The target is a DUF192 domain-containing protein from Anaerolineaceae, with this sequence: MLVRVINHTHPYSPWITAKYCDRFFCRLKGLMFSSALDEKEGLLLVEAGDSRIGASIHMLFMRFDIGAVWINSSMKVVDQKLAHRWQSNLMPSAPAKYILEVHPSQLKNFHIGDEISFEPL

The starting design is a minibinder of 66 residues: SEDEENQAFYERVKREHKALEVELARMIAAGDDPGDIAETRRRVRLAKGFVPYVKRELPRFRAAAQ

Computed backbone of the complex, before any changes:
């Protein structure tokens, strides 16, 4: 399933289409072995609920860097970081349910406290 | 099927881990830059730990471990 990522706090930001990834192996695979991520594409990892540990990600076998944006169950951005290839573990500074993986150029479009929604396409 | 995709993913992780080990051995034999060798060794270590994790989470392999 694909979703449009909407940033209500910055409504003129470029839109992003993300794959909705809520199954264990979909989340584990992530973008491993992929060749690239388009600036308008992303991957949305969906966990059961707000957690720091459960929202942690790894960059093993990644061929490129990504922007990681953590969003809690109240649909607020709680952290954002540049994730480097082969970084072993990235944990958000606050509990999150969603991890939006985007092209690094998109990080400037997400700030802590931003209000987000996901619209099914 | 999802099971076939997950098995293929596990097999890919195993192949990539072995490829890293082969590359590390080549770099050492060639006398490559010590920093590059250290980074490749780090990646080998991370991949080595990841392989059994993926195997443990495959339902087929958990049942076969009985």
């Amino acid at each position: 399933m694909l979703v449009r990522v909407i940033n209500h706090t910055h409504p003129y930001s470029p839109w992003i289409t993300a794959k909705y990834c809520d199954r264990f192996f979909c989340r584990l695979k992530g973008l491993m072995f992929s060749s690239a991520l388009d600036e308008k594409e992303g991957l949305l990892l969906v966990e059961a609920g707000d957690s720091r540990i459960g929202a942690s990600i790894h960059m093993l076998f990644m061929r490129f860097d990504i922007g990681a944006v953590w969003i809690n169950s109240s649909m607020k951005v709680v952290d954002q970081k540049l994730a480097h290839r082969w970084q072993s573990n990235l944990m958000p500074s606050a509990p999150a349910k969603y991890i939006l993986e985007v092209h690094p150029s998109q990080l400037k479009n997400f700030h802590i406290g931003d209000e987000i929604s996901f619209e099914p396409l | 099927s999802e099971d076939e995709e997950n098995q293929a993913f596990y097999e890919r992780v195993k192949r990539e881990h072995k490829a890293l080990e082969v590359e590390l051995a080549r770099m050492i034999a060639a006398g490559d830059d010590p920093g590059d060798i250290a980074e490749t060794r780090r990646r080998v270590r991370l991949a080595k730990g990841f392989v059994p994790y993926v195997k443990r989470e495959l339902p087929r392999f958990r049942a076969a471990a009985q």

The site is largely hydrophobic. The target presents Phe24, Phe25, Leu28 and Lys29 on a helical stretch, while its loops supply Met32, Phe33, His58, Leu60, Phe61, Trp86 and Ser88, along with the positively charged Arg23, Arg63 and Arg85. The binder lays two helices across this surface. Both chains have a Phe61, so watch which one is meant.

All the structures and binding effects here, however plausible, are computed rather than measured.

## Trial 1: F9Q

Phe9, on the binder's first helix, nestles among the target's Leu28, Lys29, Met32 and Phe33. The replacement F9Q, compared with the running best (for now, the starting design), is predicted to reduce affinity sharply. The variant cannot be placed reliably on the target, so its contacts are unknown. A polar amide is probably a poor substitute for a ring in such greasy surroundings.

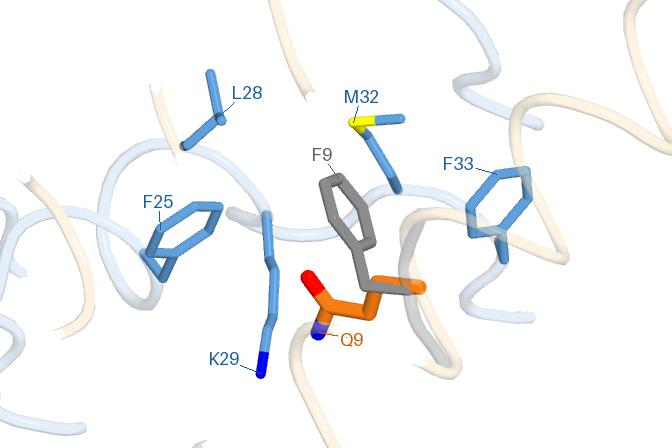
F9Q laid onto the earlier design's pose, with the old side chain gray, the new one orange, and the target's Phe25, Leu28, Lys29, Met32 and Phe33 blue. Only one of the repeated predictions is pictured each time, with dashes for its possible hydrogen bonds; the text counts only contacts that most of the models share.

## Trial 2: L46V

On the binder's second helix, Leu46 touches the target's Leu60, Trp86 and Ser88. The way I read the prediction, L46V is a loss for binding. Valine reaches only Leu60, and the binder's Phe50 loses touch with the target's His58. The shorter side chain seems unable to span this patch.

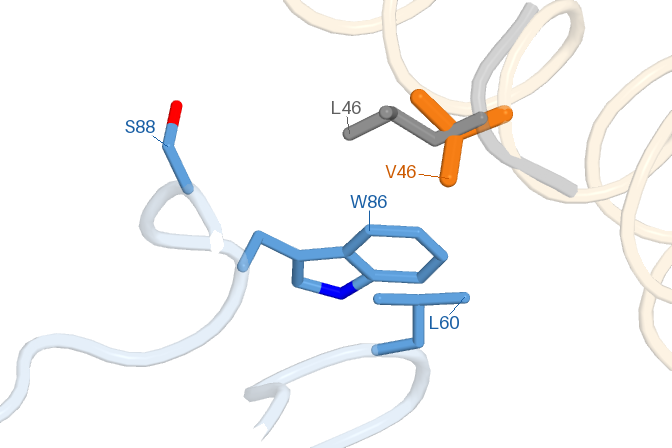
L46V beside the target's Leu60, Trp86 and Ser88.

## Trial 3: F50R and E57M

Let's talk about F50R and E57M. The binder's Phe50 sits against the target's Leu28, Met32, His58, Leu60 and Phe61, while Glu57 rests on the target's Phe24. Together, the replacements badly hurt predicted binding, and no trustworthy bound structure emerges. I suspect the cost of burying arginine's charge, though this trial cannot separate the two.

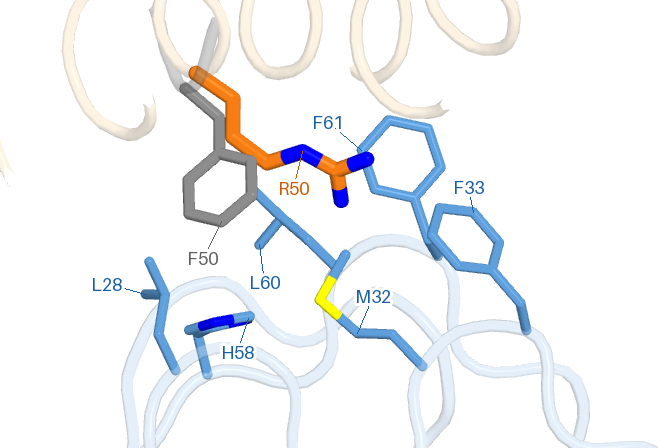
F50R laid onto the earlier pose, among the target's Leu28, Met32, Phe33, His58, Leu60 and Phe61.

## Trial 4: R42I

The binder's Arg42 donates a hydrogen bond to the backbone of the target's Trp86. With R42I, computed affinity falls. Isoleucine makes no lasting contact, and the binder's Phe50 again parts from the target's His58. The missing bond could matter, but so could putting a greasy, beta-branched residue at this spot in a helix.

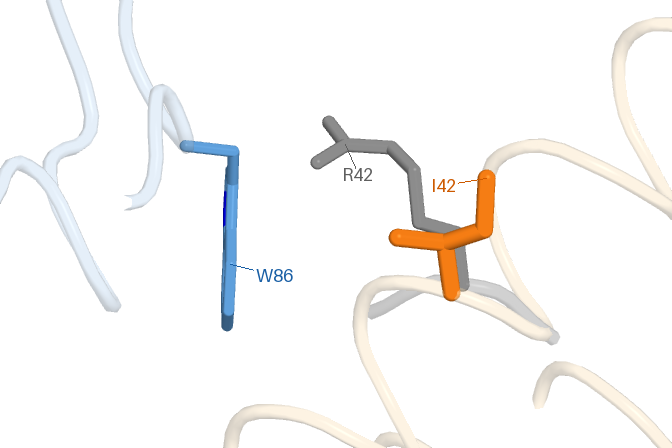
R42I beside the target's Trp86.

## Trial 5: E39Q

Glu39, on the binder's second helix, only grazes the target's Trp86. E39Q is predicted to preserve affinity, and is not kept. Gln39 has no steady partner, and the binder's Phe61 picks up the target's Phe24. The binder's Phe50 lets go of the target's His58 here too, so that contact alone probably doesn't explain the earlier losses.

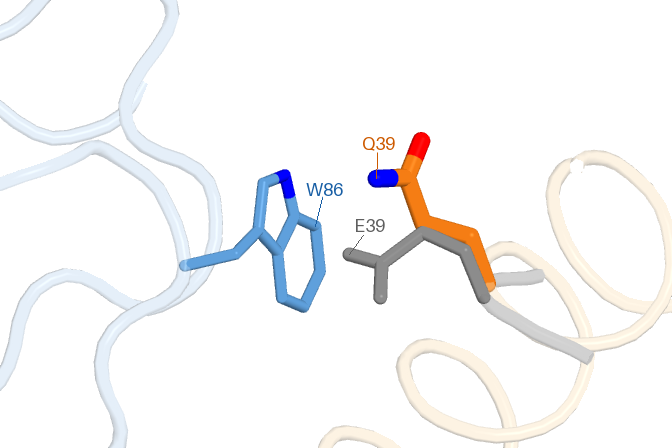
E39Q near the target's Trp86.

## Trial 6: E57M and L58M

The binder's Glu57 and Leu58 lean on the target's Phe24 and Phe25, respectively. As I see it, E57M with L58M is a non-event for predicted binding. Each methionine keeps its predecessor's partner, and the binder's Phe61 also meets Phe24. The flexible chains apparently cover these rings about as well as the original pair.

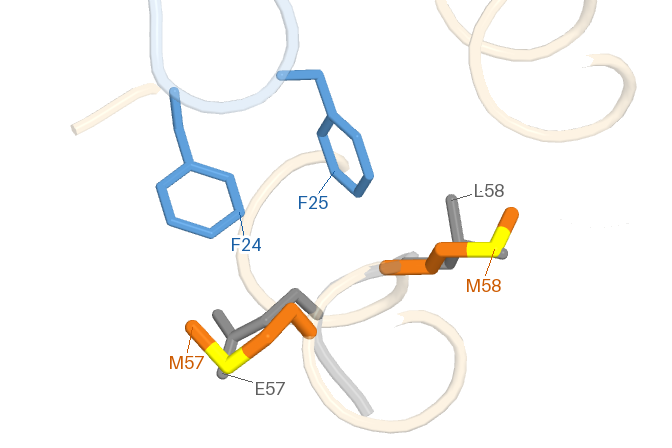
E57M and L58M with the target's Phe24 and Phe25.

## Trial 7: L20A and L46D

Consider L20A and L46D. Both binder leucines touch the target's Trp86, and Leu46 also meets its Leu60 and Ser88. The pair hurts modelled binding. Ala20 falls short of the target, and Asp46 retains only Leu60. Stripping hydrophobic cover from Trp86 is a likely cause, and either replacement could contribute.

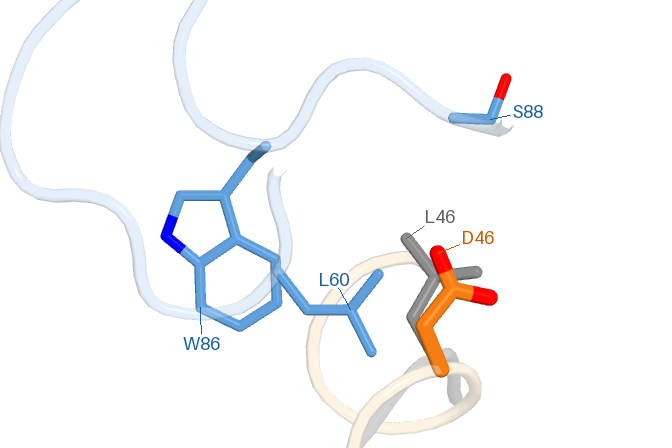
L46D beside the target's Leu60, Trp86 and Ser88.

## Trial 8: R12K

Arg12, on the binder's first helix, lies against the target's Phe33 and close to its Arg63. With R12K, predicted affinity stays where it was, leaving the starting design as the running best. Lysine reproduces both the packing and the meeting of positive charges, which presumably explains why little changes.

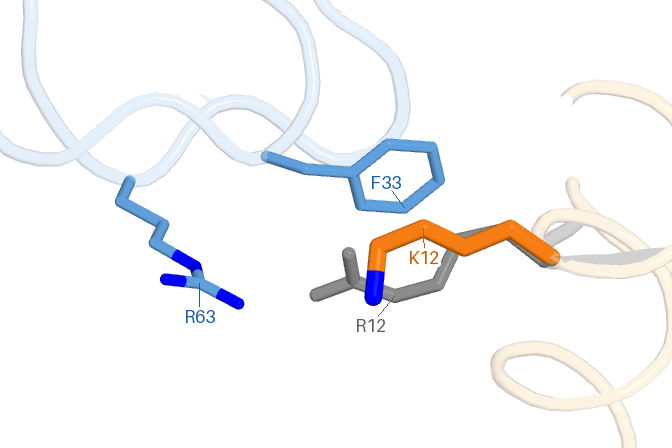
R12K with the target's Phe33 and Arg63.

## Trial 9: R12Q and E57R

The binder's Arg12 sits by the target's Phe33 and Arg63, and its Glu57 by the target's Phe24. R12Q with E57R, compared with the running best, is predicted to enhance affinity, and both are carried forward.

Gln12 keeps Phe33 without setting a positive charge beside Arg63, while Arg57 stretches across the target's Phe24 and Phe25. Less repulsion and broader aromatic contact are both plausible benefits, but neither replacement can claim the credit alone.

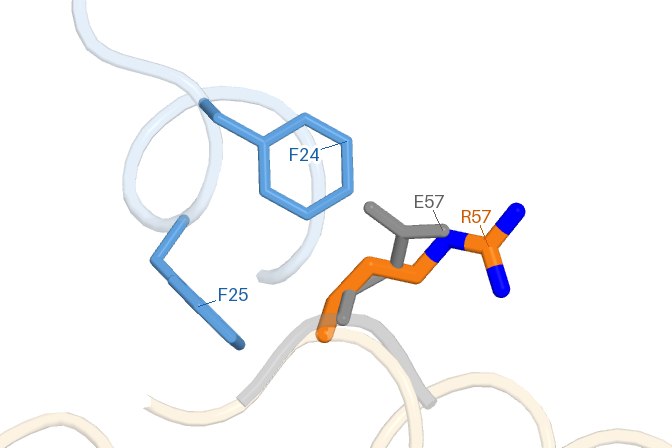
E57R with the target's Phe24 and Phe25.

## Trial 10: P59D

Pro59, in the binder's second helix, has no lasting contact with the target. By my reading, P59D is a gain for predicted binding, and it joins the running best. Asp59 doesn't engage the target either, but the binder's Phe61 now settles on the target's Phe25. Proline lacks the backbone hydrogen that a helix uses for bonding, so removing it may let this segment sit better.

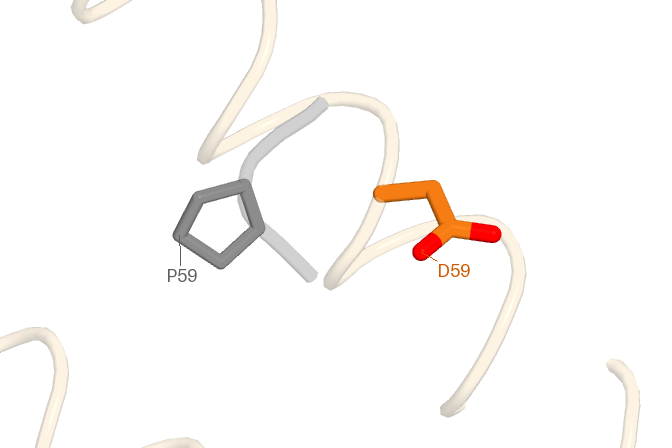
P59D, with no target residue close enough to draw.

## Trial 11: R57M

Let's turn to R57M, which replaces the binder arginine lying across the target's Phe24 and Phe25. It makes no real difference to predicted binding, so Arg57 stays. Methionine touches both rings too, suggesting that a long, flexible chain matters more here than a positive charge.

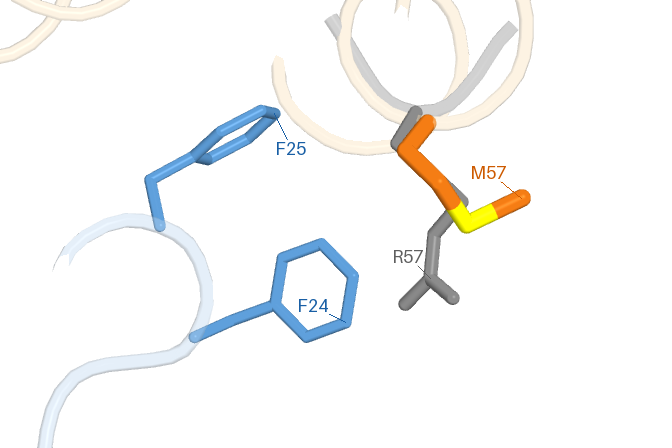
R57M with the target's Phe24 and Phe25.

## Trial 12: Y53V and R57M

The binder's Tyr53 covers the target's Leu28, and its Arg57 the target's Phe24 and Phe25. With Y53V and R57M, computed affinity falls steeply.

Val53 loses hold of the target, although Met57 touches all three of those residues and the binder's Asn6 gains a hydrogen bond to the target's Lys29. Since R57M alone is neutral, Y53V is the likely culprit, with valine probably too short to do the ring's job.

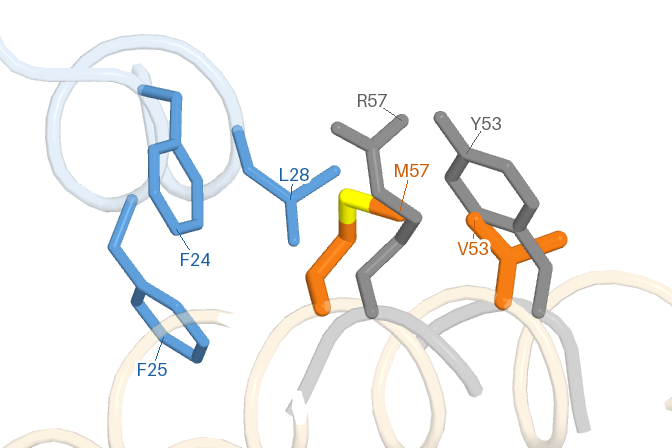
Y53V and R57M with the target's Phe24, Phe25 and Leu28.

## Trial 13: D59E

The binder's Asp59 has no regular partner on the target. D59E is predicted to preserve affinity, and Asp59 remains. Glutamate finds no partner either, which fits the idea that the earlier gain comes from losing proline more than from aspartate's exact shape.

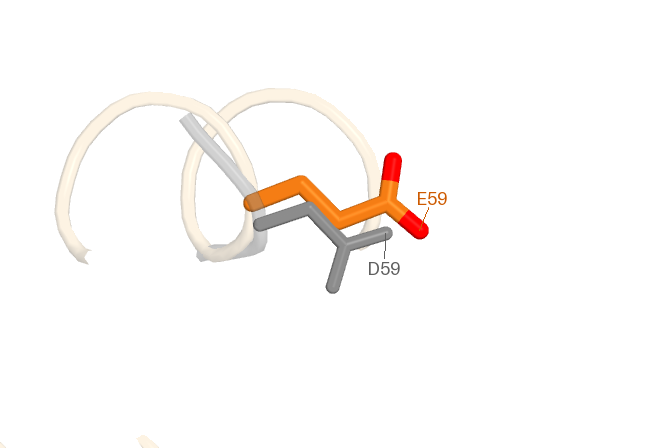
D59E, with no target residue near enough to show.

## Trial 14: F61A

The binder's own Phe61 rests on the target's Phe25. The way I see it, F61A is a non-event for modelled binding, and the running best is unchanged. Alanine merely brushes Phe25, so this ring contact looks dispensable and is unlikely to explain the gain from P59D.

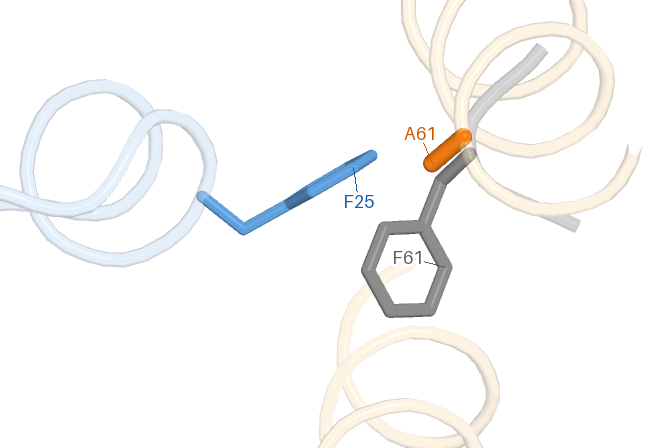
The binder's F61A beside the target's Phe25.

## Trial 15: L20Y and F50Y

Let's talk about L20Y and F50Y. The binder's Leu20 touches the target's Trp86, and its Phe50 the target's Leu28, Met32, Leu60 and Phe61. The pair is predicted to hurt binding severely.

Tyr20 stays on Trp86 and adds a hydrogen bond to it. Tyr50 touches and hydrogen-bonds to the target's His58, but gives up Leu28. The hydroxyl may shift this ring out of a snug seat, or Tyr20 may be too bulky. Either way, extra hydrogen bonds don't guarantee a better design.

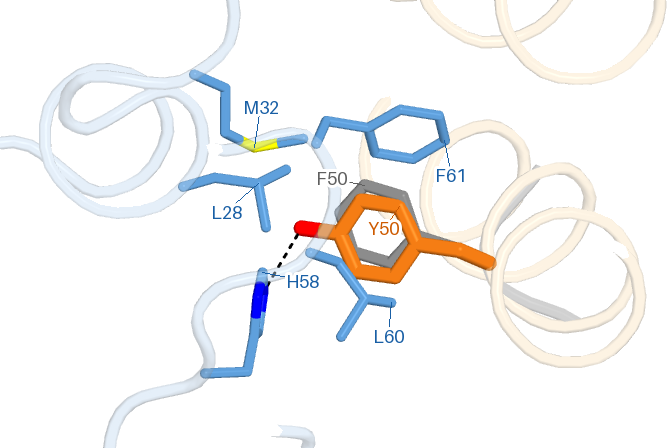
F50Y among the target's Leu28, Met32, His58, Leu60 and Phe61.

## Trial 16: E39Q and R57L

The binder's Glu39 skims the target's Trp86, while Arg57 spans the target's Phe24 and Phe25. With E39Q and R57L, expected affinity falls. Gln39 makes no steady contact, Leu57 holds only Phe24, and the binder's Tyr53 comes off the target's Leu28. E39Q is neutral in the starting design, so I suspect leucine's shorter reach.

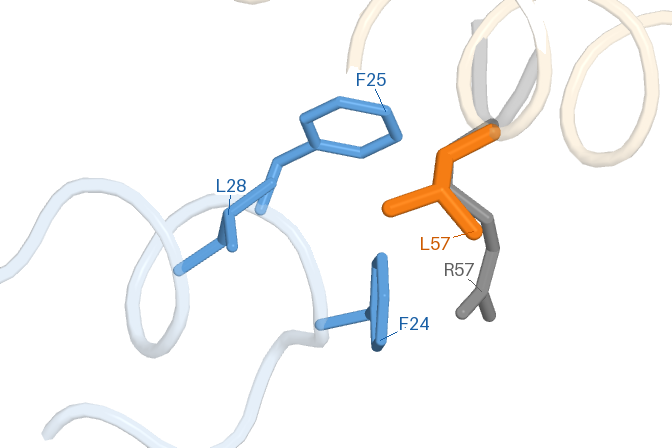
R57L with the target's Phe24, Phe25 and Leu28.

## Trial 17: R42H

The binder's Arg42 still hydrogen-bonds to the backbone of the target's Trp86. R42H, compared with the running best, is predicted to preserve affinity, and is not adopted. Histidine loses the bond and makes no stable contact, just like isoleucine. The surrounding design has changed since R42I, but that loss now seems more about isoleucine itself than the bond.

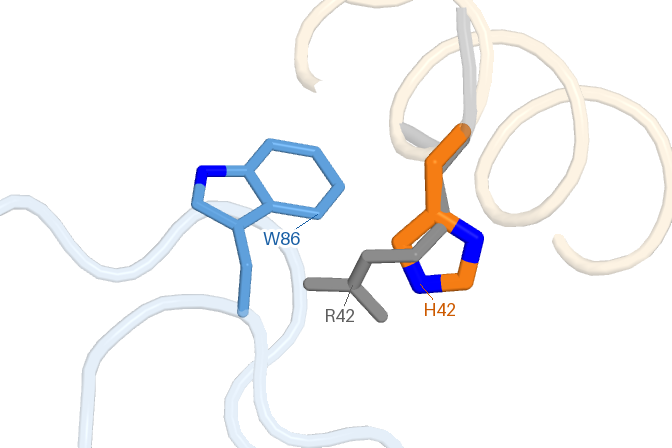
R42H beside the target's Trp86.

## Trial 18: N6L and R57F

The binder's Asn6 and Arg57 both touch the target's Phe25, and Arg57 also meets its Phe24. I read N6L with R57F as a loss for predicted binding. Leu6 keeps Phe25, but Phe57 sits on the target's Phe24 and Leu28, and the binder's Leu58 and Phe61 both leave Phe25. Disturbed packing around that ring may be the cause, through either replacement.

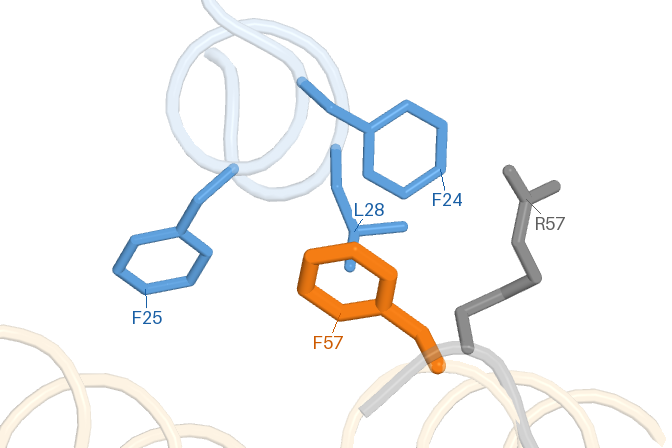
R57F with the target's Phe24, Phe25 and Leu28.

## Trial 19: R57Y

Consider R57Y, a lone replacement of the binder arginine that bridges the target's Phe24 and Phe25. It hurts predicted binding. Tyrosine touches only Phe24, perhaps because a rigid ring cannot bend across both partners as arginine and methionine can.

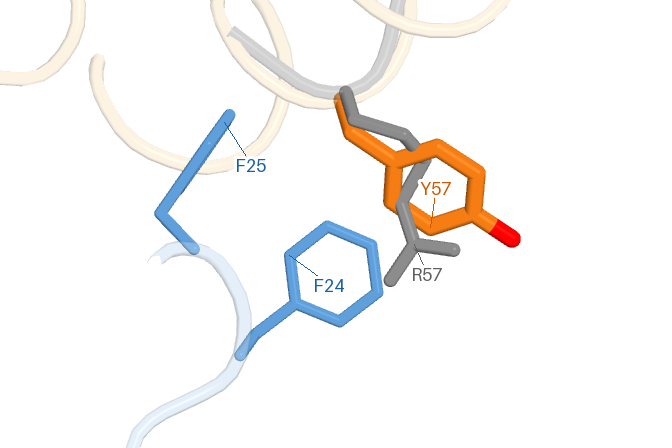
R57Y with the target's Phe24 and Phe25.

## What this target wants

The best design overall carries R12Q, E57R and P59D, and is predicted to bind far better than the start, with a confidently modelled interface.

Its sequence is: SEDEENQAFYEQVKREHKALEVELARMIAAGDDPGDIAETRRRVRLAKGFVPYVKRRLDRFRAAAQ

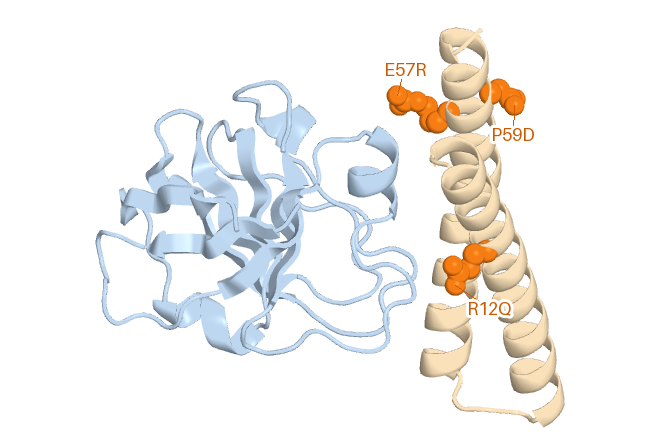
The whole final complex, with the target pale blue, the binder pale orange, and side chains that differ from the start as orange spheres.

The predictions favor a hydrophobic center built from the binder's Phe9, Phe50 and Tyr53, which together cover the target's Leu28, Met32, Phe33, Leu60 and Phe61. Beside it, they favor leucines at binder positions 20 and 46, against the target's Trp86. The evidence for positions 20 and 50 comes only from paired replacements.

At the binder's edges, they favor neutral glutamine at 12, near the target's Arg63, together with a long, flexible arginine or methionine at 57 that reaches the target's Phe24 and Phe25. At binder position 59, aspartate or glutamate is preferred to proline, even without touching the target.

The binder changes they argue against are shorter or more polar side chains in the center, isoleucine at 42, and tyrosine at 57, where leucine and phenylalanine also look doubtful.